Q: What chemical problem does this site pose?

A: The target, citrate lyase acyl carrier protein from an unclassified Desulfovibrio, offers a largely helical surface where acidic and basic side chains lie among hydrophobic ones. An antibody Fv must cover the greasy parts without stranding the charges. All structures and binding outcomes here are predicted from modeled complexes, not measured.

Q: These are the starting sequences, numbered sequentially along each chain.

Target: MHLSKIGEAGSAERGDILVTVTPAQEAGIQVELTGKPVILKQFGRQIKELIAETAAKSGVQHALISAKDGGALDCTIKARVRAAIQRAV

Starting Fv: VH: EVQLQQSGPELVKPGASVKISCKASGYTLTSRDFNWVKQSHGKSLEWIGDIYEYFGETSYNQKFKARATLTVDKSSSTAYMELRSLTSEDSAVYYCVKEYRESRGGYYSNVWGTGTTVTVSS VL: DIVMTQSPASLAVSLGQRATISCRASKSLNLLGQSFLHWYQQKPGQPPKLLIYLASNLHSGVPVRFSGSGSGTDFTLNIHPVEEEDVATYYCQHDYDVPYTFGSGTKLEIK

What does heavy F55Y/light D97Y do?

A: It is predicted to be severely damaging. In the parent sequence, the best design so far, heavy Phe55 in CDR-H2 rests against target Lys48 and Glu49, while light Asp97 in CDR-L3 pairs with target Lys41. The changes add a hydroxyl to one and remove the other's charge. No reliable complex emerges, so the cause is uncertain.

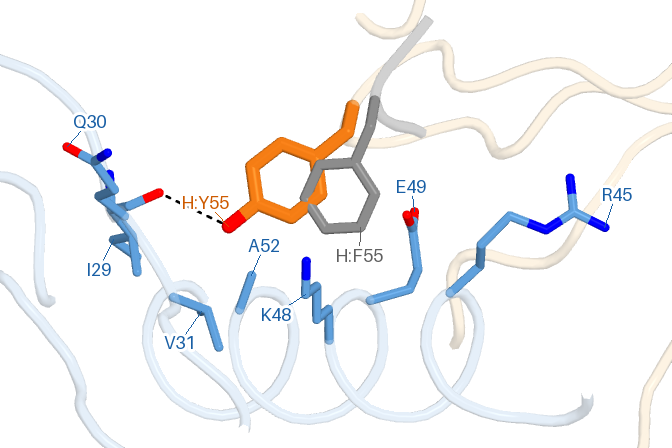
Heavy F55Y near target Lys48 and Glu49, with the old side chain gray, the new one orange and target residues blue. The close-ups each come from a single predicted structure, whose polar contacts are dashed; a bond that most other predictions lack is treated as absent in the text.

Q: And heavy D33V/Y54P?

A: This underperforms badly in silico, with no dependable binding mode. Valine cannot replace the salt bridge from heavy Asp33 in CDR-H1 to target Arg45. Proline removes the heavy Tyr54 ring, which covers target Glu49, Ala52 and Glu53 and hydrogen-bonds to Glu53. Either loss could matter.

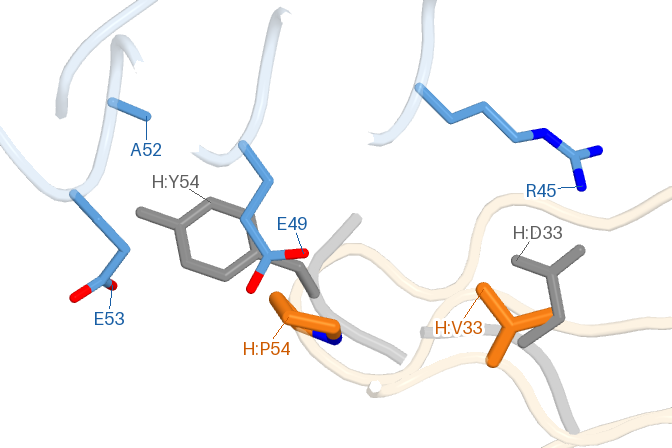
Heavy D33V/Y54P laid onto the earlier pose, with target Arg45, Glu49, Ala52 and Glu53.

Q: How about heavy R32Q/light F36S?

A: The pair is predicted to be tolerated, without gain, so the parent sequence stays. Heavy position 32 gives up contact with target Gln46 and a salt bridge to Glu49. Light position 36, formerly against target Gln42 and Phe43, only grazes Gln42. These contacts seem dispensable here.

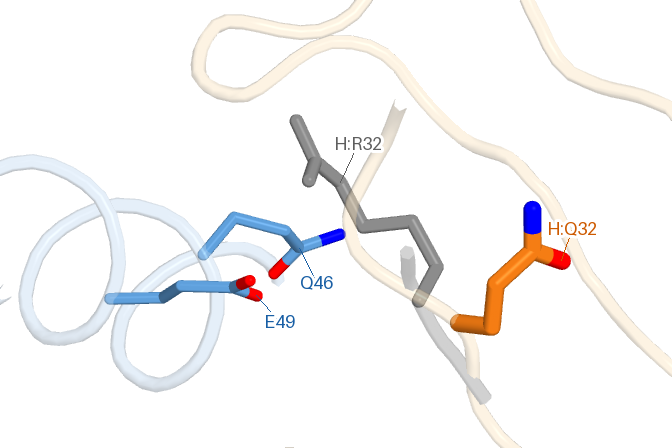
Heavy R32Q with target Gln46 and Glu49.

Q: What follows from heavy Y52N/R101Y?

A: It is expected to hurt greatly. Heavy Tyr52 lies across target Arg45, Gln46 and Glu49, hydrogen-bonding to the last, and asparagine is probably too small to substitute. Heavy Arg101 in CDR-H3 also engages Gln46. The variant's placement is too uncertain to separate the effects.

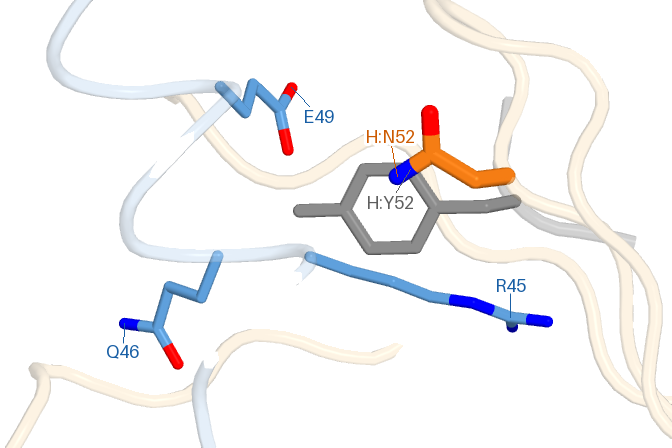
Heavy Y52N with target Arg45, Gln46 and Glu49.

Q: What about heavy Y54H/S103H?

A: The prediction is heavy damage, and no trustworthy complex. Histidine is smaller and more polar than heavy Tyr54. It is also much bulkier than heavy Ser103, which sits against target Gln46 and hydrogen-bonds to Asp74, so crowding is possible.

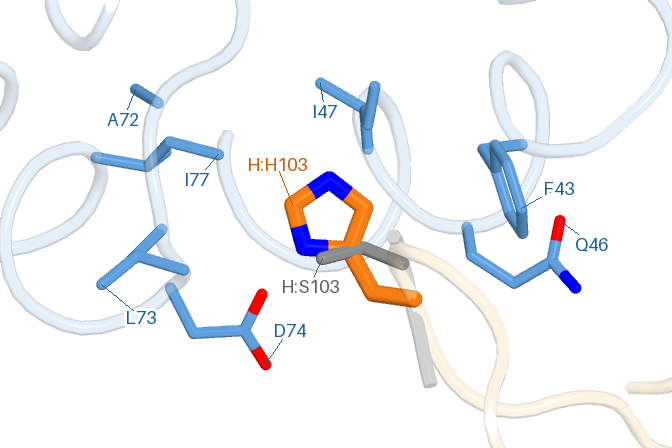
Heavy S103H with target Gln46, Ile47 and Asp74.

Q: And heavy T58Y/light L32F?

A: It underperforms by a wide margin in silico. Heavy Thr58 only brushes target Arg45, while light Leu32 in CDR-L1 nestles against target Ile39 and Phe43. The larger rings may not fit, though no reliable pose is available to show this.

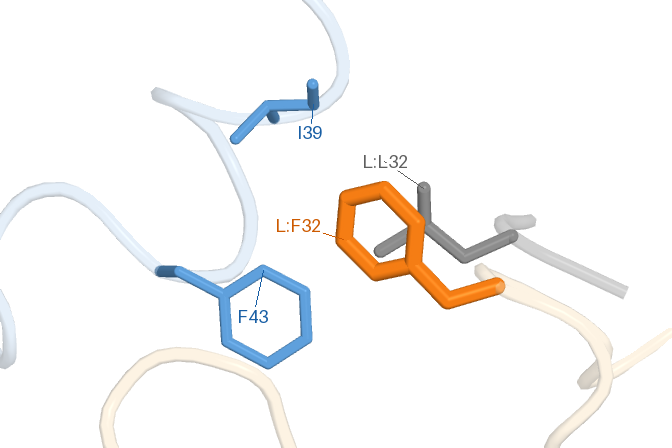
Light L32F with target Ile39 and Phe43.

Q: How does heavy E102S/light D97Y fare?

A: It is expected to hurt severely, leaving the binding mode unresolved. Heavy Glu102 bonds to target Gln46 through its backbone, which serine could also do. Light D97Y again removes the charge facing target Lys41, making it a suspect, though it is never tried alone.

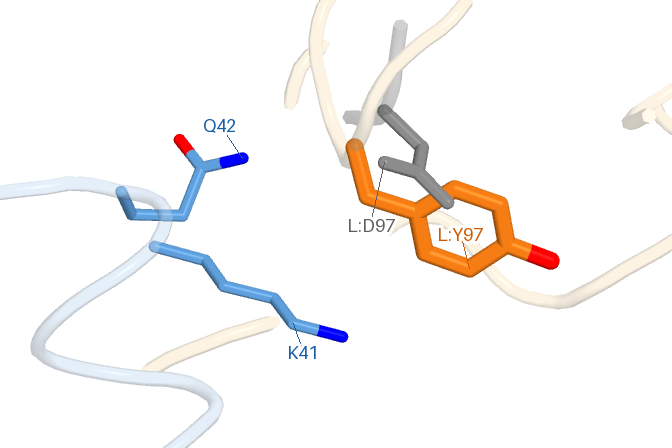
Light D97Y with target Lys41 and Gln42.

Q: What does heavy S31A/light L31I do?

A: It outperforms the parent sequence in silico and replaces it. Heavy Ser31 in CDR-H1 scarcely reaches target Glu49, whereas alanine settles against Glu49 and Glu53, with a backbone hydrogen bond to Glu53. Light Ile31 keeps contact with target Gln42 but loses Val38.

The interface also rearranges. Heavy Arg32 and Asp33 lose their salt bridges and Tyr52 its hydrogen bond, while the CDR-H2 backbone bonds to target Glu49 and the heavy Leu29 backbone to Lys57. A closer fit may outweigh those losses.

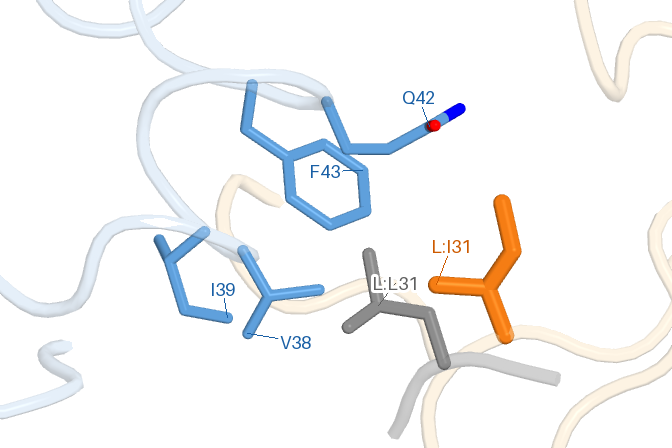
Light L31I with target Val38, Ile39, Gln42 and Phe43.

Q: And heavy Y52V/light L32W?

A: This is predicted to be very damaging, with no credible pose. Valine removes the heavy-chain ring spanning target Arg45, Gln46 and Glu49. Tryptophan adds bulk where light Leu32 now meets target Val38 and Ile39. Either could spoil the fit.

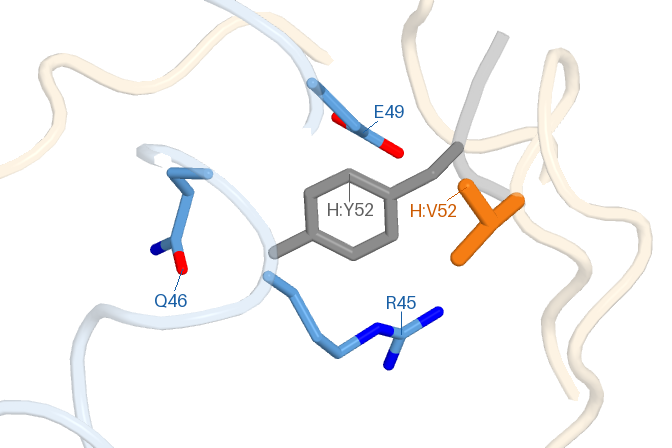
Heavy Y52V with target Arg45, Gln46 and Glu49.

Q: What about heavy E102P/R104Y?

A: The expected effect is neutral, and the parent sequence stays. Heavy Glu102 touches target Leu73 and bonds to the Asp74 backbone, but puts like charges together. Heavy Arg104 bonds to the target Gly71 backbone. Both replacements make only glancing contact, so relief from repulsion may offset the lost bonds.

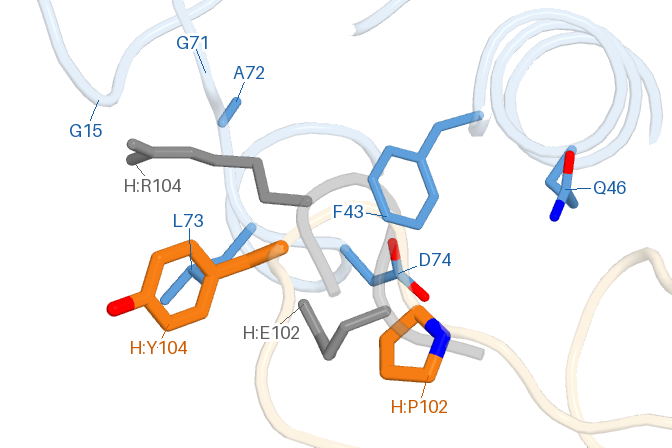
Heavy E102P/R104Y with target Gly71, Ala72, Leu73 and Asp74.

Q: How does heavy Y54F/S103T compare?

A: It is predicted to be advantageous and is carried forward. Heavy Phe54 keeps the backbone bond to target Glu49 and contact with Ala52, exchanging Ile29 for Glu53 and Ala56. Heavy Thr103 loses a backbone bond to target Asp74 but keeps the side-chain one, and reaches Ile77 as well as Ile47. Shedding a hydroxyl and adding a methyl plausibly suit these partly hydrophobic spots, though neither change is isolated.

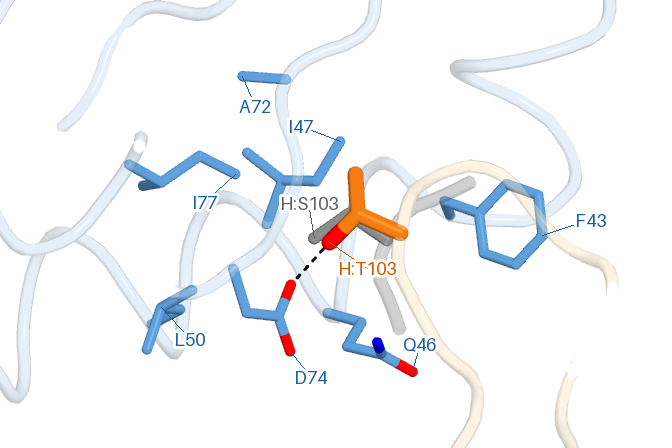
Heavy S103T with target Ile47, Asp74 and Ile77.

Q: And heavy E53P/R101G?

A: This is expected to help, and becomes the parent sequence. Both positions lose contact: heavy 53 its backbone bond to target Glu49, and heavy 101 its hold on target Phe43 and Gln46. Their neighbors gain, with heavy Ala31 reaching target Leu50, Phe54 reaching Ile29, and the Thr103 backbone bonding to Gln46. The benefit may come from reshaped loops, or from removing an acid near target Glu49.

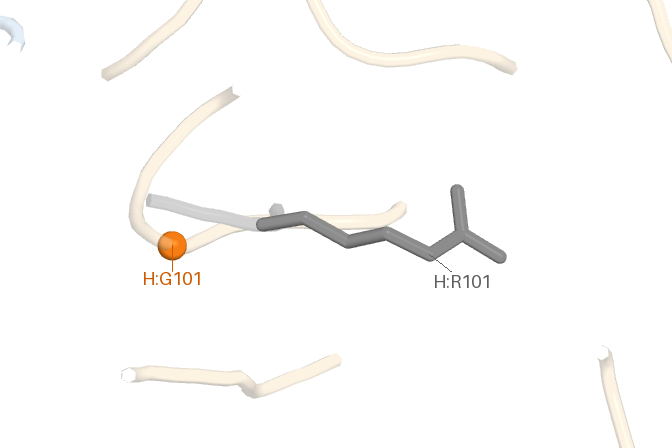
Heavy R101G, with the old binder laid onto the new pose and no target residue close enough to draw.

Q: What does heavy L29F/A31S do?

A: It underperforms sharply in silico. Heavy Leu29 only skims target Lys78, and phenylalanine finds no lasting partner. Heavy Ser31 loses alanine's fit against target Glu49 and Leu50 and its bond to Glu53, while heavy Phe54 loses much of its grip. Salt bridges from heavy Asp33 and Asp50 to target Arg45 appear but evidently do not compensate.

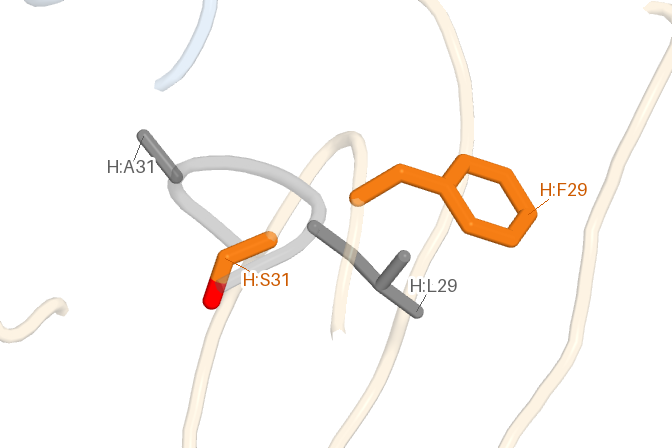
Heavy L29F/A31S, with the old binder laid onto the new pose and no target residue close enough to draw.

Q: How about light Q34M/D95G?

A: It is predicted to be tolerated, with no advantage, and is not kept. Light Met34 reaches target Phe43, where glutamine has no stable contact, and light position 95 grazes target Gln42 either way. The contacts do not explain why the extra packing brings no benefit.

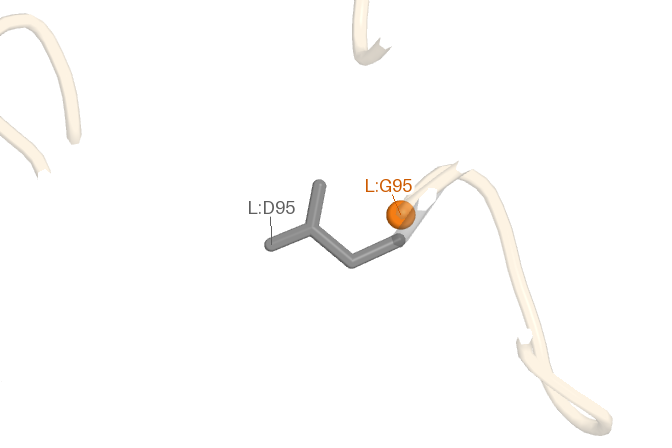
Light D95G, with no target residue close enough to draw.

Q: And heavy A31S/light D95G?

A: That combination is expected to hurt substantially. Heavy Ser31 retains the backbone bond to target Glu53 but loses the packing against Glu49 and Leu50, and CDR-H3 loosens from target Gln46, Ala72 and Leu73. Light Gly95 still only grazes Gln42 and is tolerated in the previous design, so serine is the likelier cause.

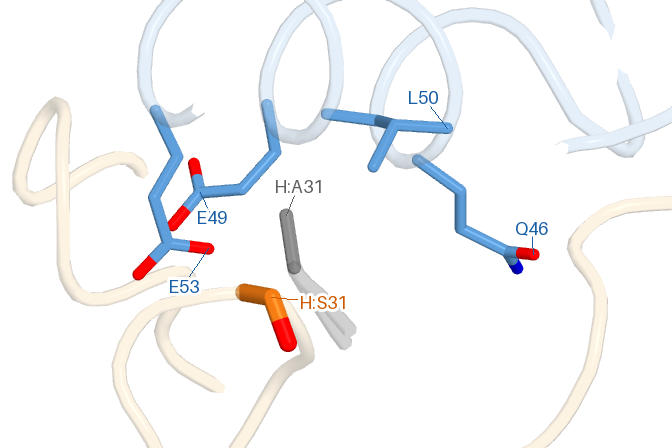
Heavy A31S with target Gln46, Glu49, Leu50 and Glu53.

Q: What about heavy A31S/Y100H?

A: Severe damage is predicted. Heavy position 100 makes no consistent target contact with either side chain. Heavy Ser31 keeps target Glu49 but loses Leu50 and Glu53, and heavy Thr103 slips from Gln46 and Leu50. New salt bridges to target Arg45 and Lys41 do not rescue it. The recurring pattern suggests that a hydroxyl suits position 31 poorly.

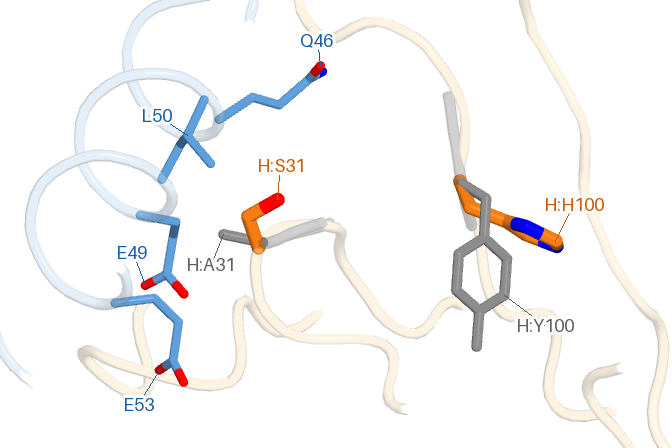
Heavy A31S/Y100H with target Gln46, Glu49, Leu50 and Glu53.

Q: Which design is best overall?

A: The one carrying heavy S31A/E53P/Y54F/R101G/S103T and light L31I. It far outperforms the start in silico, with a confidently modeled interface.

Final Fv: VH: EVQLQQSGPELVKPGASVKISCKASGYTLTARDFNWVKQSHGKSLEWIGDIYPFFGETSYNQKFKARATLTVDKSSSTAYMELRSLTSEDSAVYYCVKEYGETRGGYYSNVWGTGTTVTVSS VL: DIVMTQSPASLAVSLGQRATISCRASKSLNILGQSFLHWYQQKPGQPPKLLIYLASNLHSGVPVRFSGSGSGTDFTLNIHPVEEEDVATYYCQHDYDVPYTFGSGTKLEIK

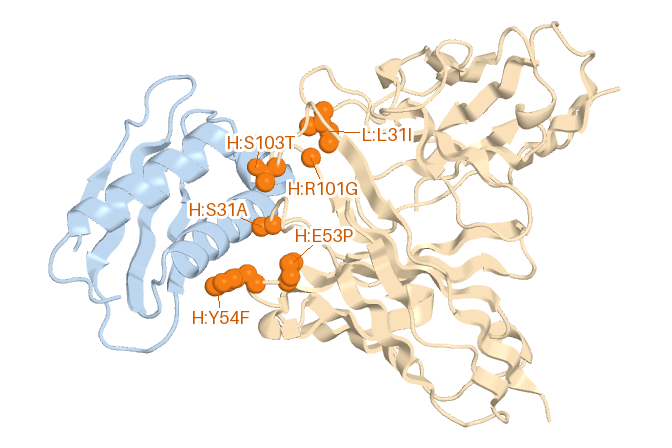
The final complex, with the target pale blue, the binder pale orange and side chains that differ from the start as orange spheres.

Q: What does this target want from a binder?

A: The predictions favor close packing and backbone hydrogen bonds along the target helix from Arg45 to Ala56. That means small, nonpolar alanine at heavy 31 beside target Leu50, tyrosine at heavy 52 over Arg45 and Gln46, and phenylalanines at heavy 54 and 55 around Ala52. Heavy Thr103 offers a methyl for the hydrophobic patch around target Ile47 and a hydroxyl for Asp74, with proline at heavy 53 and glycine at 101 perhaps shaping the loops. Aliphatic side chains at light 31 and 32 cover target Gln42, Val38 and Ile39.

The predictions disfavor serine at heavy 31 and, less certainly because changes come in pairs, smaller residues at heavy 52, proline or histidine at heavy 54, aromatics at light 32 and tyrosine at light 97. Extra salt bridges are not expected to make up for lost fit.